The target was the bacterial small ribosomal subunit protein uS19.

Target sequence: MSRSSKKGPYIEPSLMKKVQAMKAADKKKPIKTWSRRSTIFPDFVGLNFEVHNGKSFVNVYVTEDMIGHKLGEFAQTRTFKQHTSNRKDLAK

Starting nanobody, numbered sequentially along the chain: QVQLVESGGGLVQAGGSLRLSCAASGSISRIKAMGWYRQAPGKQRELVAAIIGKRWIEYADSVKGRFTISRGNAKNTVYLQMNSLSVEDTAVYYCAANETYSRRWLYNLEEVDYWGQGTQVTVSS

Modelled complex:
């Protein structure tokens, strides 16, 4: 029932700073974050994130269709489910 | 080369409604965002509403709950439904478009990639 929830989408301030810095960088690197509750802002599109799922970091490449969703939606907490599985050994 | 053409402006009584349309033509595949700005006489041009990508929508505080921005089925058309109009809404309304998903252009007018010619909205009391 916080009034702040009505003002706009949540984003951790330190994450937005990292995003802006990465967009200005010559070479893009994945942005490591624990902020599963942060909203995917339009500025995120085209960047790679490493989002913690409670045990490890999951790679998340942000596309337009992901805008408005939470980062944690793409870094599932169950590491053995197919859509978030670690597939490095299966990438033929 | 993108051209933006606004329509739907006009004269309306206070409390009334008006719907603006903006159609983009030309190299429209590069457009990632569209929006509406307005400029009242003697004032600076200001954001009214914008849609970035499919569903990211921002409104100026002064129009929240009264105005609704929407996109047509094709990505090249944007609408502004204006309800409960007051004399303070009188302005020239401009369509704008941008080739990036960034939110910077919303509040930095020099970063807007394309402007329409504007359409007058006049609200009489």
């Amino acid at each position: 029932m916080s009034r702040s929830s009505k003002k706009g989408p949540y984003i951790e301030p330190s994450l937005m700073k990292k995003v802006q810095a990465m967009k200005a960088a010559d070479k893009k690197k994945p942005i490591k974050t624990w902020s599963r509750r942060s909203t995917i802002f339009p500025d995120f599109v085209g960047l790679n994130f490493e989002v913690h799922n409670g045990k490890s970091f999951v790679n998340v490449y942000v596309t337009e269709d992901m805008i408005g969703h939470k980062l944690g939606e793409f870094a599932q907490t169950r590491t053995f489910k197919q859509h978030t599985s670690n597939r490095k050994d299966l990438a033929k | 080369q993108v051209q933006l053409v606004e329509s739907g402006g006009g004269l309306v009584q206070a409390g009334g409604s008006l719907r603006l349309s903006c159609a983009a033509s030309g190299s429209i595949s590069r457009i990632k965002a569209m929006g509406w700005y307005r400029q009242a006489p003697g004032k600076q041009r200001e954001l009214v509403a914008a849609i970035i990508g499919k569903r990211w929508i921002e409104y100026a505080d002064s129009v929240k709950g009264r105005f609704t921005i929407s996109r047509g089925n094709a990505k090249n058309t944007v609408y502004l439904q204006m309800n409960s109009l007051s004399v303070e809404d009188t302005a020239v309304y401009y369509c704008a478009a941008n080739e990036t998903y960034s939110r910077r252009w919303l509040y930095n007018l020099e970063e807007v990639d394309y402007w329409g010619q504007g359409t007058q909205v006049t609200v009489s009391s």

All structures and outcomes below were computed predictions, with nothing measured in a laboratory.

The first step combined G53A, R55H and Y101D in the binder, and predicted binding was weaker. Y101 had rested against target P42, V45 and E64 and hydrogen-bonded to E64, whereas G53 and R55 only grazed the target. The variant could not be placed reliably. A short, acidic aspartate would plausibly suit neither the nonpolar patch nor the nearby glutamate, although its effect was not isolated.

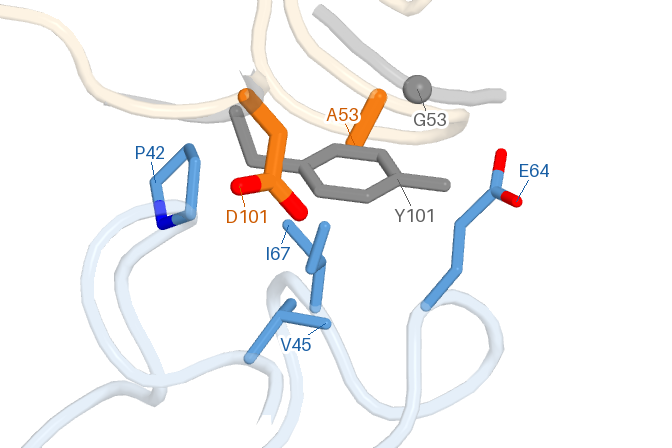
Y101D and G53A laid onto the earlier pose near target P42, V45, E64 and I67, with old side chains gray, new ones orange and target residues blue. Each close-up shows one of several predicted models, with close polar atoms joined by dashes; the description keeps to bonds found in a majority of the models.

R55Y, W56M and Y101D, also made on the starting design, weakened predicted binding and left the pose uncertain. Binder W56 had covered target P9, T39, F41, P42, I67 and G68, a largely nonpolar surface suited to a broad indole ring. Methionine may have covered it less well, but the recurring aspartate could also account for the loss.

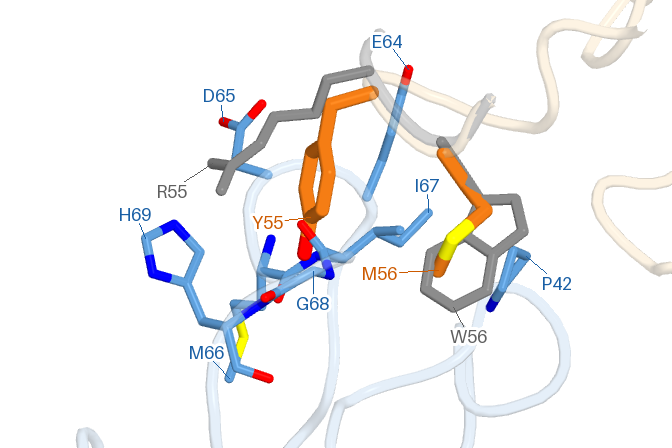
W56M and R55Y laid onto the earlier pose, beside target P42 and the stretch from E64 to H69.

With Y101M and R103I, the modelled interface improved, and this design became the baseline. Binder M101 still lay against target P42, V45 and E64, without the tyrosine's hydrogen bond. I103 kept the contacts with target F41 and P42 and the backbone hydrogen bond to D43. Nonpolar side chains may have fitted this patch better, though neither replacement could be credited alone. The gain came even though binder K54 lost its backbone hydrogen bond to target E64.

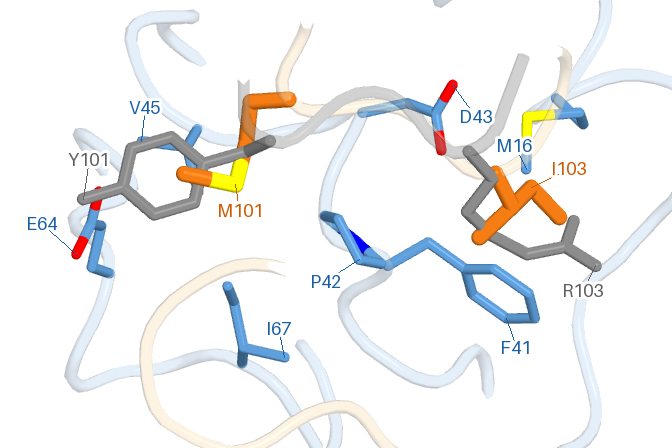
Y101M and R103I among target M16, F41, P42, D43, V45, E64 and I67.

A33G, M101Y and R104S left predicted binding about the same and were not retained. The hydrogen bonds from binder Y101 and K54 to target E64 both returned, with no net benefit. Binder position 33 made no lasting contact in either form, and position 104 exchanged packing against target Q20 for a glancing contact with D43.

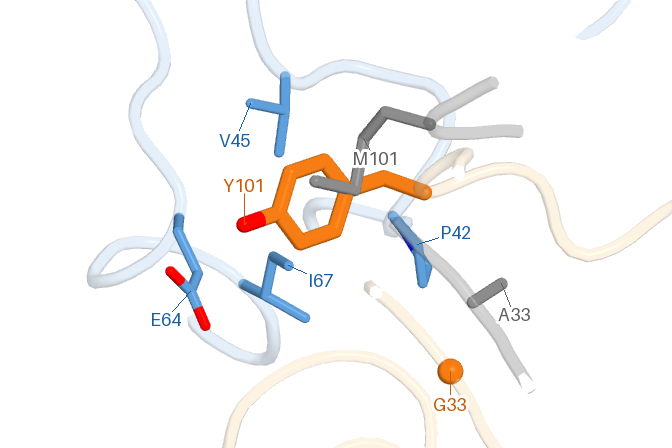
M101Y and A33G, shown with target P42, V45, E64 and I67.

The K54T and I103F variant was predicted to bind much more weakly, and it had no dependable pose. Threonine could not reproduce the salt bridge from binder K54 to target D65, and phenylalanine may have been too bulky for the place I103 occupied beside target F41 and P42. Either could have been responsible.

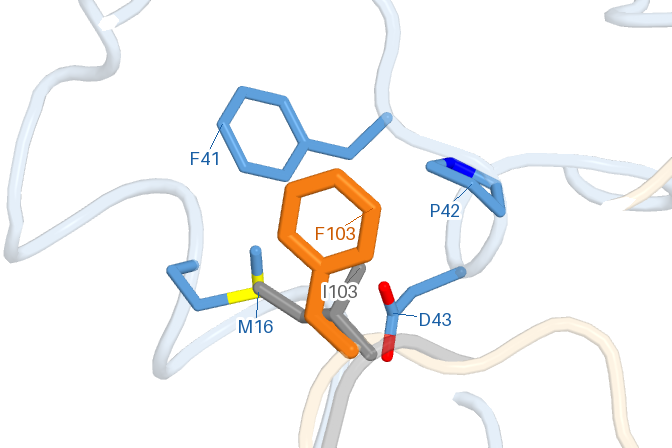
I103F beside target M16, F41, P42 and D43.

The next step introduced A33G, I57L and E58Q; predicted binding was stronger, and all three were carried forward. None of these binder positions touched the target consistently before or after, and W56 lost its contact with target T39. The contacts therefore did not explain the gain, although removing a negative charge was the most marked chemical change.

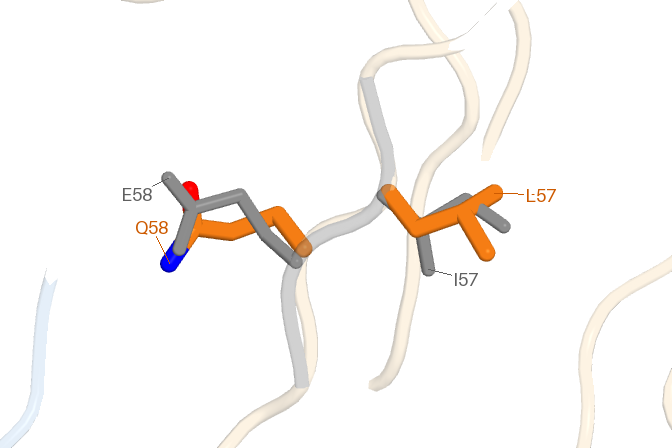
E58Q and I57L, with no target residue near enough to be drawn.

After I52W and I103K, the modelled interface deteriorated sharply, leaving no reliable pose. Both binder isoleucines had pressed against target P42, with I103 also meeting F41. Tryptophan may have crowded the site, or lysine may have brought an unwelcome charge to a nonpolar surface.

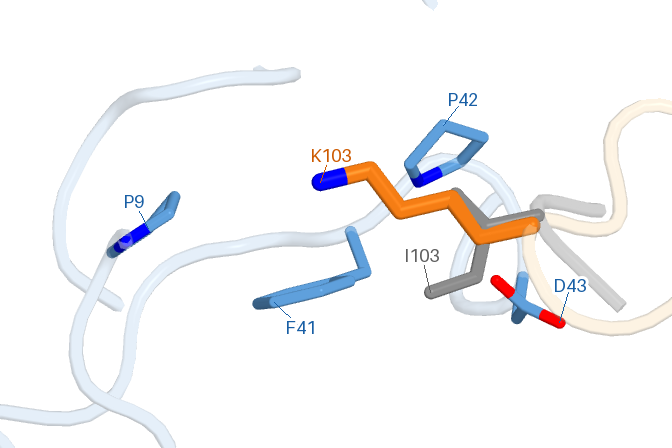
I103K laid onto the earlier pose near target P9, F41, P42 and D43.

I31L, M101Y and I103R together made predicted binding much weaker, and the binder could not be positioned with confidence. Binder I31 had made no lasting contact, so the likelier cause was the return to more polar side chains over target F41, P42 and V45. The starting design had accommodated that same tyrosine and arginine, however, so their effect may have depended on the surrounding sequence.

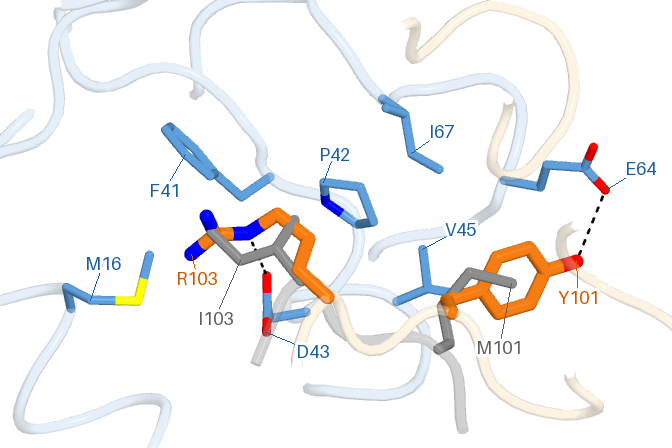
M101Y and I103R with target M16, F41, P42, D43, V45, E64 and I67.

The single replacement I52F gave a design predicted to bind more tightly, which became the baseline. Binder F52 met target P42 as the isoleucine had, but the pose shifted. Binder K32 gained a salt bridge to target E64 and binder R55 settled against target G68 and H69, while the bridge from binder K54 to target D65 was lost. Aromatic rings often pack favorably on proline, so the benefit may have come from that pairing, from the new contacts, or from both.

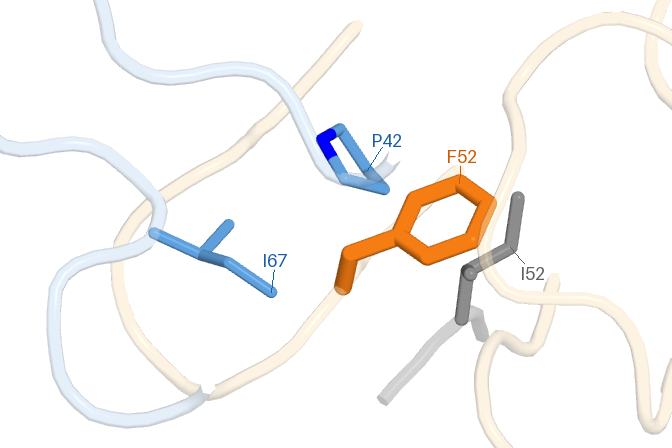
I52F next to target P42 and I67.

Predicted binding was much weaker with M101Y and I103L. Binder Y101 kept the methionine's packing partners and added hydrogen bonds to target E64 and, through the backbone, K23. L103 still met target F41, P42 and D43 but no longer reached M16. Binder K32 also lost its salt bridge to target E64, and binder R55 its contact with target G68. Because M101Y had earlier been part of a neutral step, leucine's different branching was a plausible cause, but the pose had changed since then and the tyrosine could not be excluded.

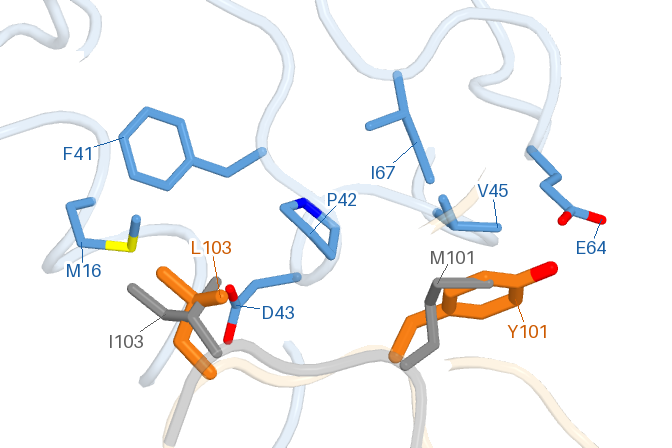
M101Y and I103L against target M16, F41, P42, D43, V45, E64 and I67.

L57I made no appreciable difference to predicted binding, and the baseline kept its leucine. Both isomers only brushed target P9, consistent with a peripheral position.

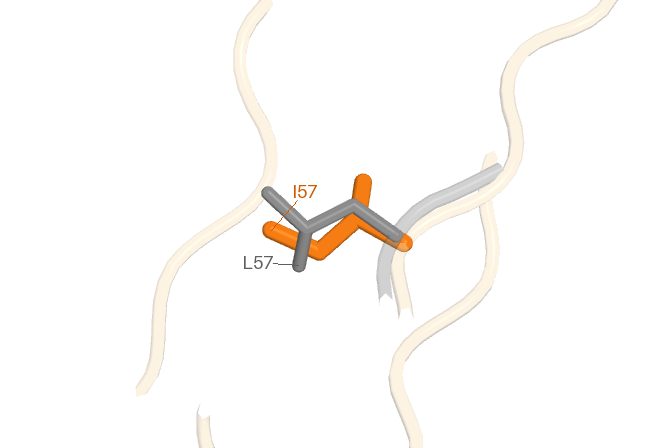
L57I, with no target residue within drawing distance.

The modelled interface was essentially unchanged by I28V and Y59F, and neither was adopted. Both were conservative replacements at binder positions that had no stable contact with the target in either form.

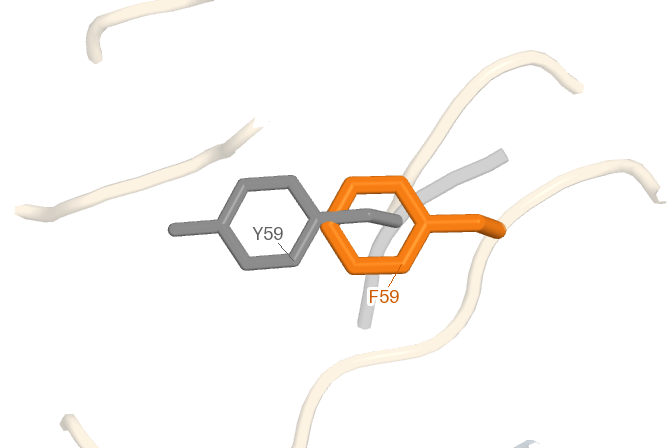
Y59F, with no target residue close enough to appear.

F52V on its own greatly weakened predicted binding. Valine still touched target P42, but the pose moved, separating binder R55 from target G68 and binder M101 from target I67. Renewed contacts of binder K54 with target D65 and binder W56 with target T39 did not compensate. Together with I52F, this suggested that the larger ring helped hold the binder in a more favorable orientation.

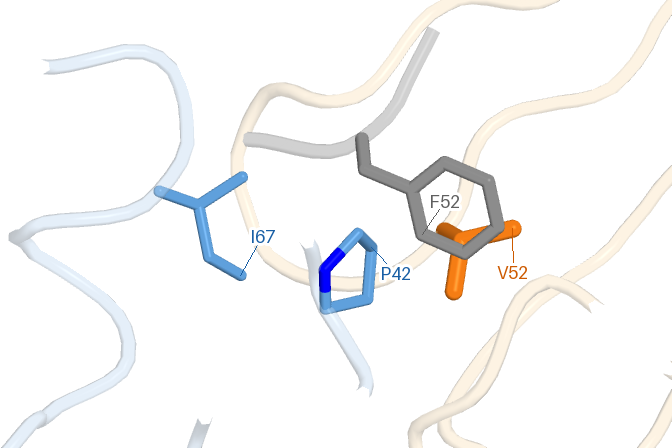
F52V next to target P42 and I67.

Combining Y59F, N98A and Y107G left predicted binding level with the baseline, which stayed in place. None of these binder residues engaged the target steadily before or after, which may explain why even the removal of an entire aromatic side chain was tolerated.

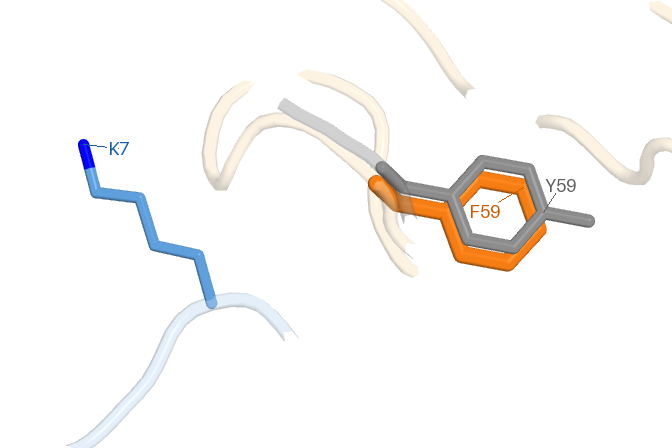
Y59F, shown with target K7.

W56Y, L57I and M101V caused a large deterioration in the modelled interface, with no trustworthy pose. Binder W56 had spanned target P9, F41, P42 and I67, and binder M101 had covered target P42, V45, E64 and I67. Since L57I alone was neutral, the loss probably arose from shrinking one or both of these central side chains.

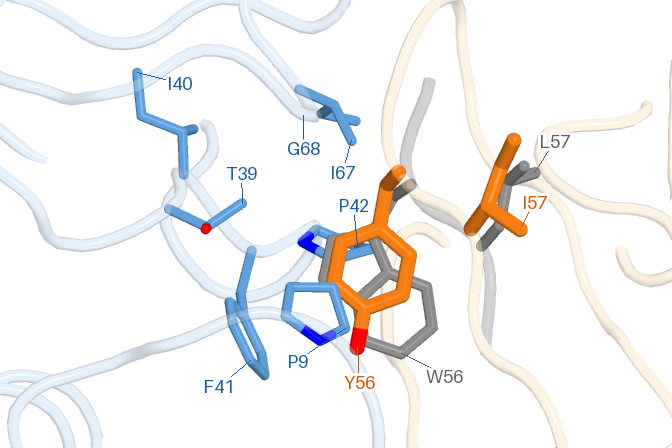
W56Y and L57I laid onto the earlier pose near target P9, T39 to P42, I67 and G68.

A design carrying Y59F, R104S and Y107G was predicted to bind more tightly and became the baseline. The contacts offered no explanation, as none of the three binder positions held the target before or after. Each replacement had also appeared in a neutral step, so the benefit could be assigned only to the combination, perhaps acting through the shape of the CDR3 loop.

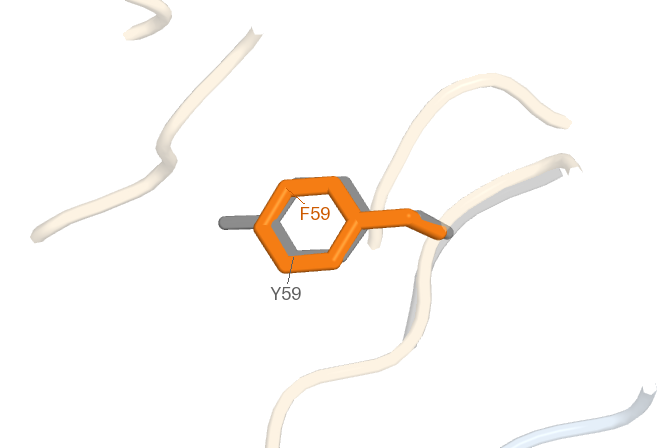
Y59F in a view with no target residue close enough to draw.

With Q58E alone, predicted binding was much weaker. By this stage binder Q58 lay against target K7, and glutamate lost that contact despite a charge that might have been expected to attract lysine. The salt bridge from binder K32 to target E64 also disappeared, and new contacts with target K23, T39 and I67 did not make up the difference. The result suggested that E58Q had contributed to the earlier gain, possibly because a neutral amide is less costly to remove from water than a carboxylate.

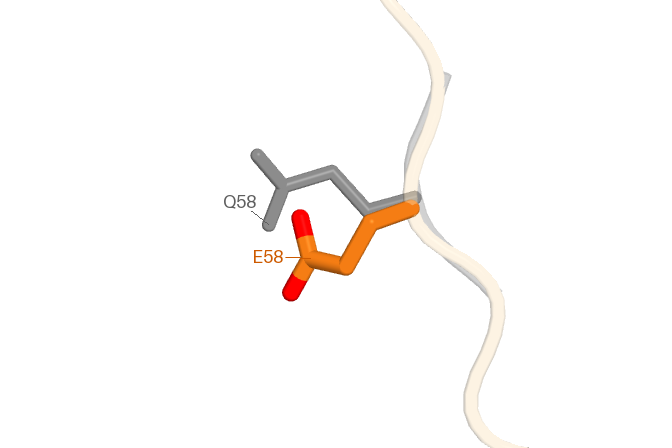
Q58E with the old binder laid onto the new pose and no target residue near enough to be drawn.

The replacement S102E weakened predicted binding. Binder S102 had hydrogen-bonded to target D43. Glutamate lay against target K23 and D43 but lost that bond and placed its negative charge close to the aspartate's, making repulsion a likely cause.

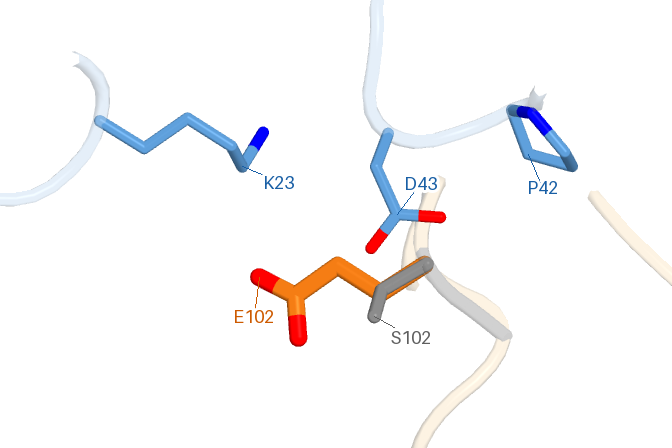
S102E beside target K23, P42 and D43.

The best design overall carried A33G, I52F, I57L, E58Q, Y59F, Y101M, R103I, R104S and Y107G. It was predicted to bind much more tightly than the starting nanobody, and its interface was modelled with confidence.

Final sequence: QVQLVESGGGLVQAGGSLRLSCAASGSISRIKGMGWYRQAPGKQRELVAAIFGKRWLQFADSVKGRFTISRGNAKNTVYLQMNSLSVEDTAVYYCAANETMSISWLGNLEEVDYWGQGTQVTVSS

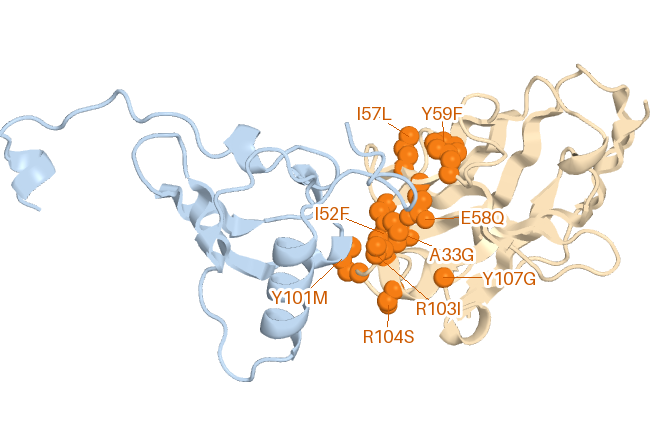
The whole final complex, with the target pale blue, the binder pale orange and side chains that differ from the start as orange spheres.

Taken together, the predictions favored a binder that surrounded target P42 and its neighbors P9, F41, V45 and I67 with well-fitted nonpolar side chains. Binder F52, W56, M101 and I103 formed this core. The evidence was most direct at position 52, where phenylalanine outperformed both isoleucine and valine. Support for a broad aromatic ring at 56, a flexible nonpolar chain at 101 and a β-branched one at 103 came only from combined replacements.

Around the core, the predictions favored neutral glutamine at binder position 58, against target K7, and a small hydrogen-bonding residue at 102, facing target D43. The final model also paired binder K32 with target E64, binder R55 with target G68 and H69, and binder framework residue K64 with the backbone of target S5, though none of these was tested alone. The predictions argued against glutamate at binder positions 58 and 102 and a small side chain at 52. Less directly, they argued against aspartate at 101, smaller residues at 56 or 101, and departures from isoleucine at 103. Additional hydrogen bonds did not by themselves signal stronger predicted binding.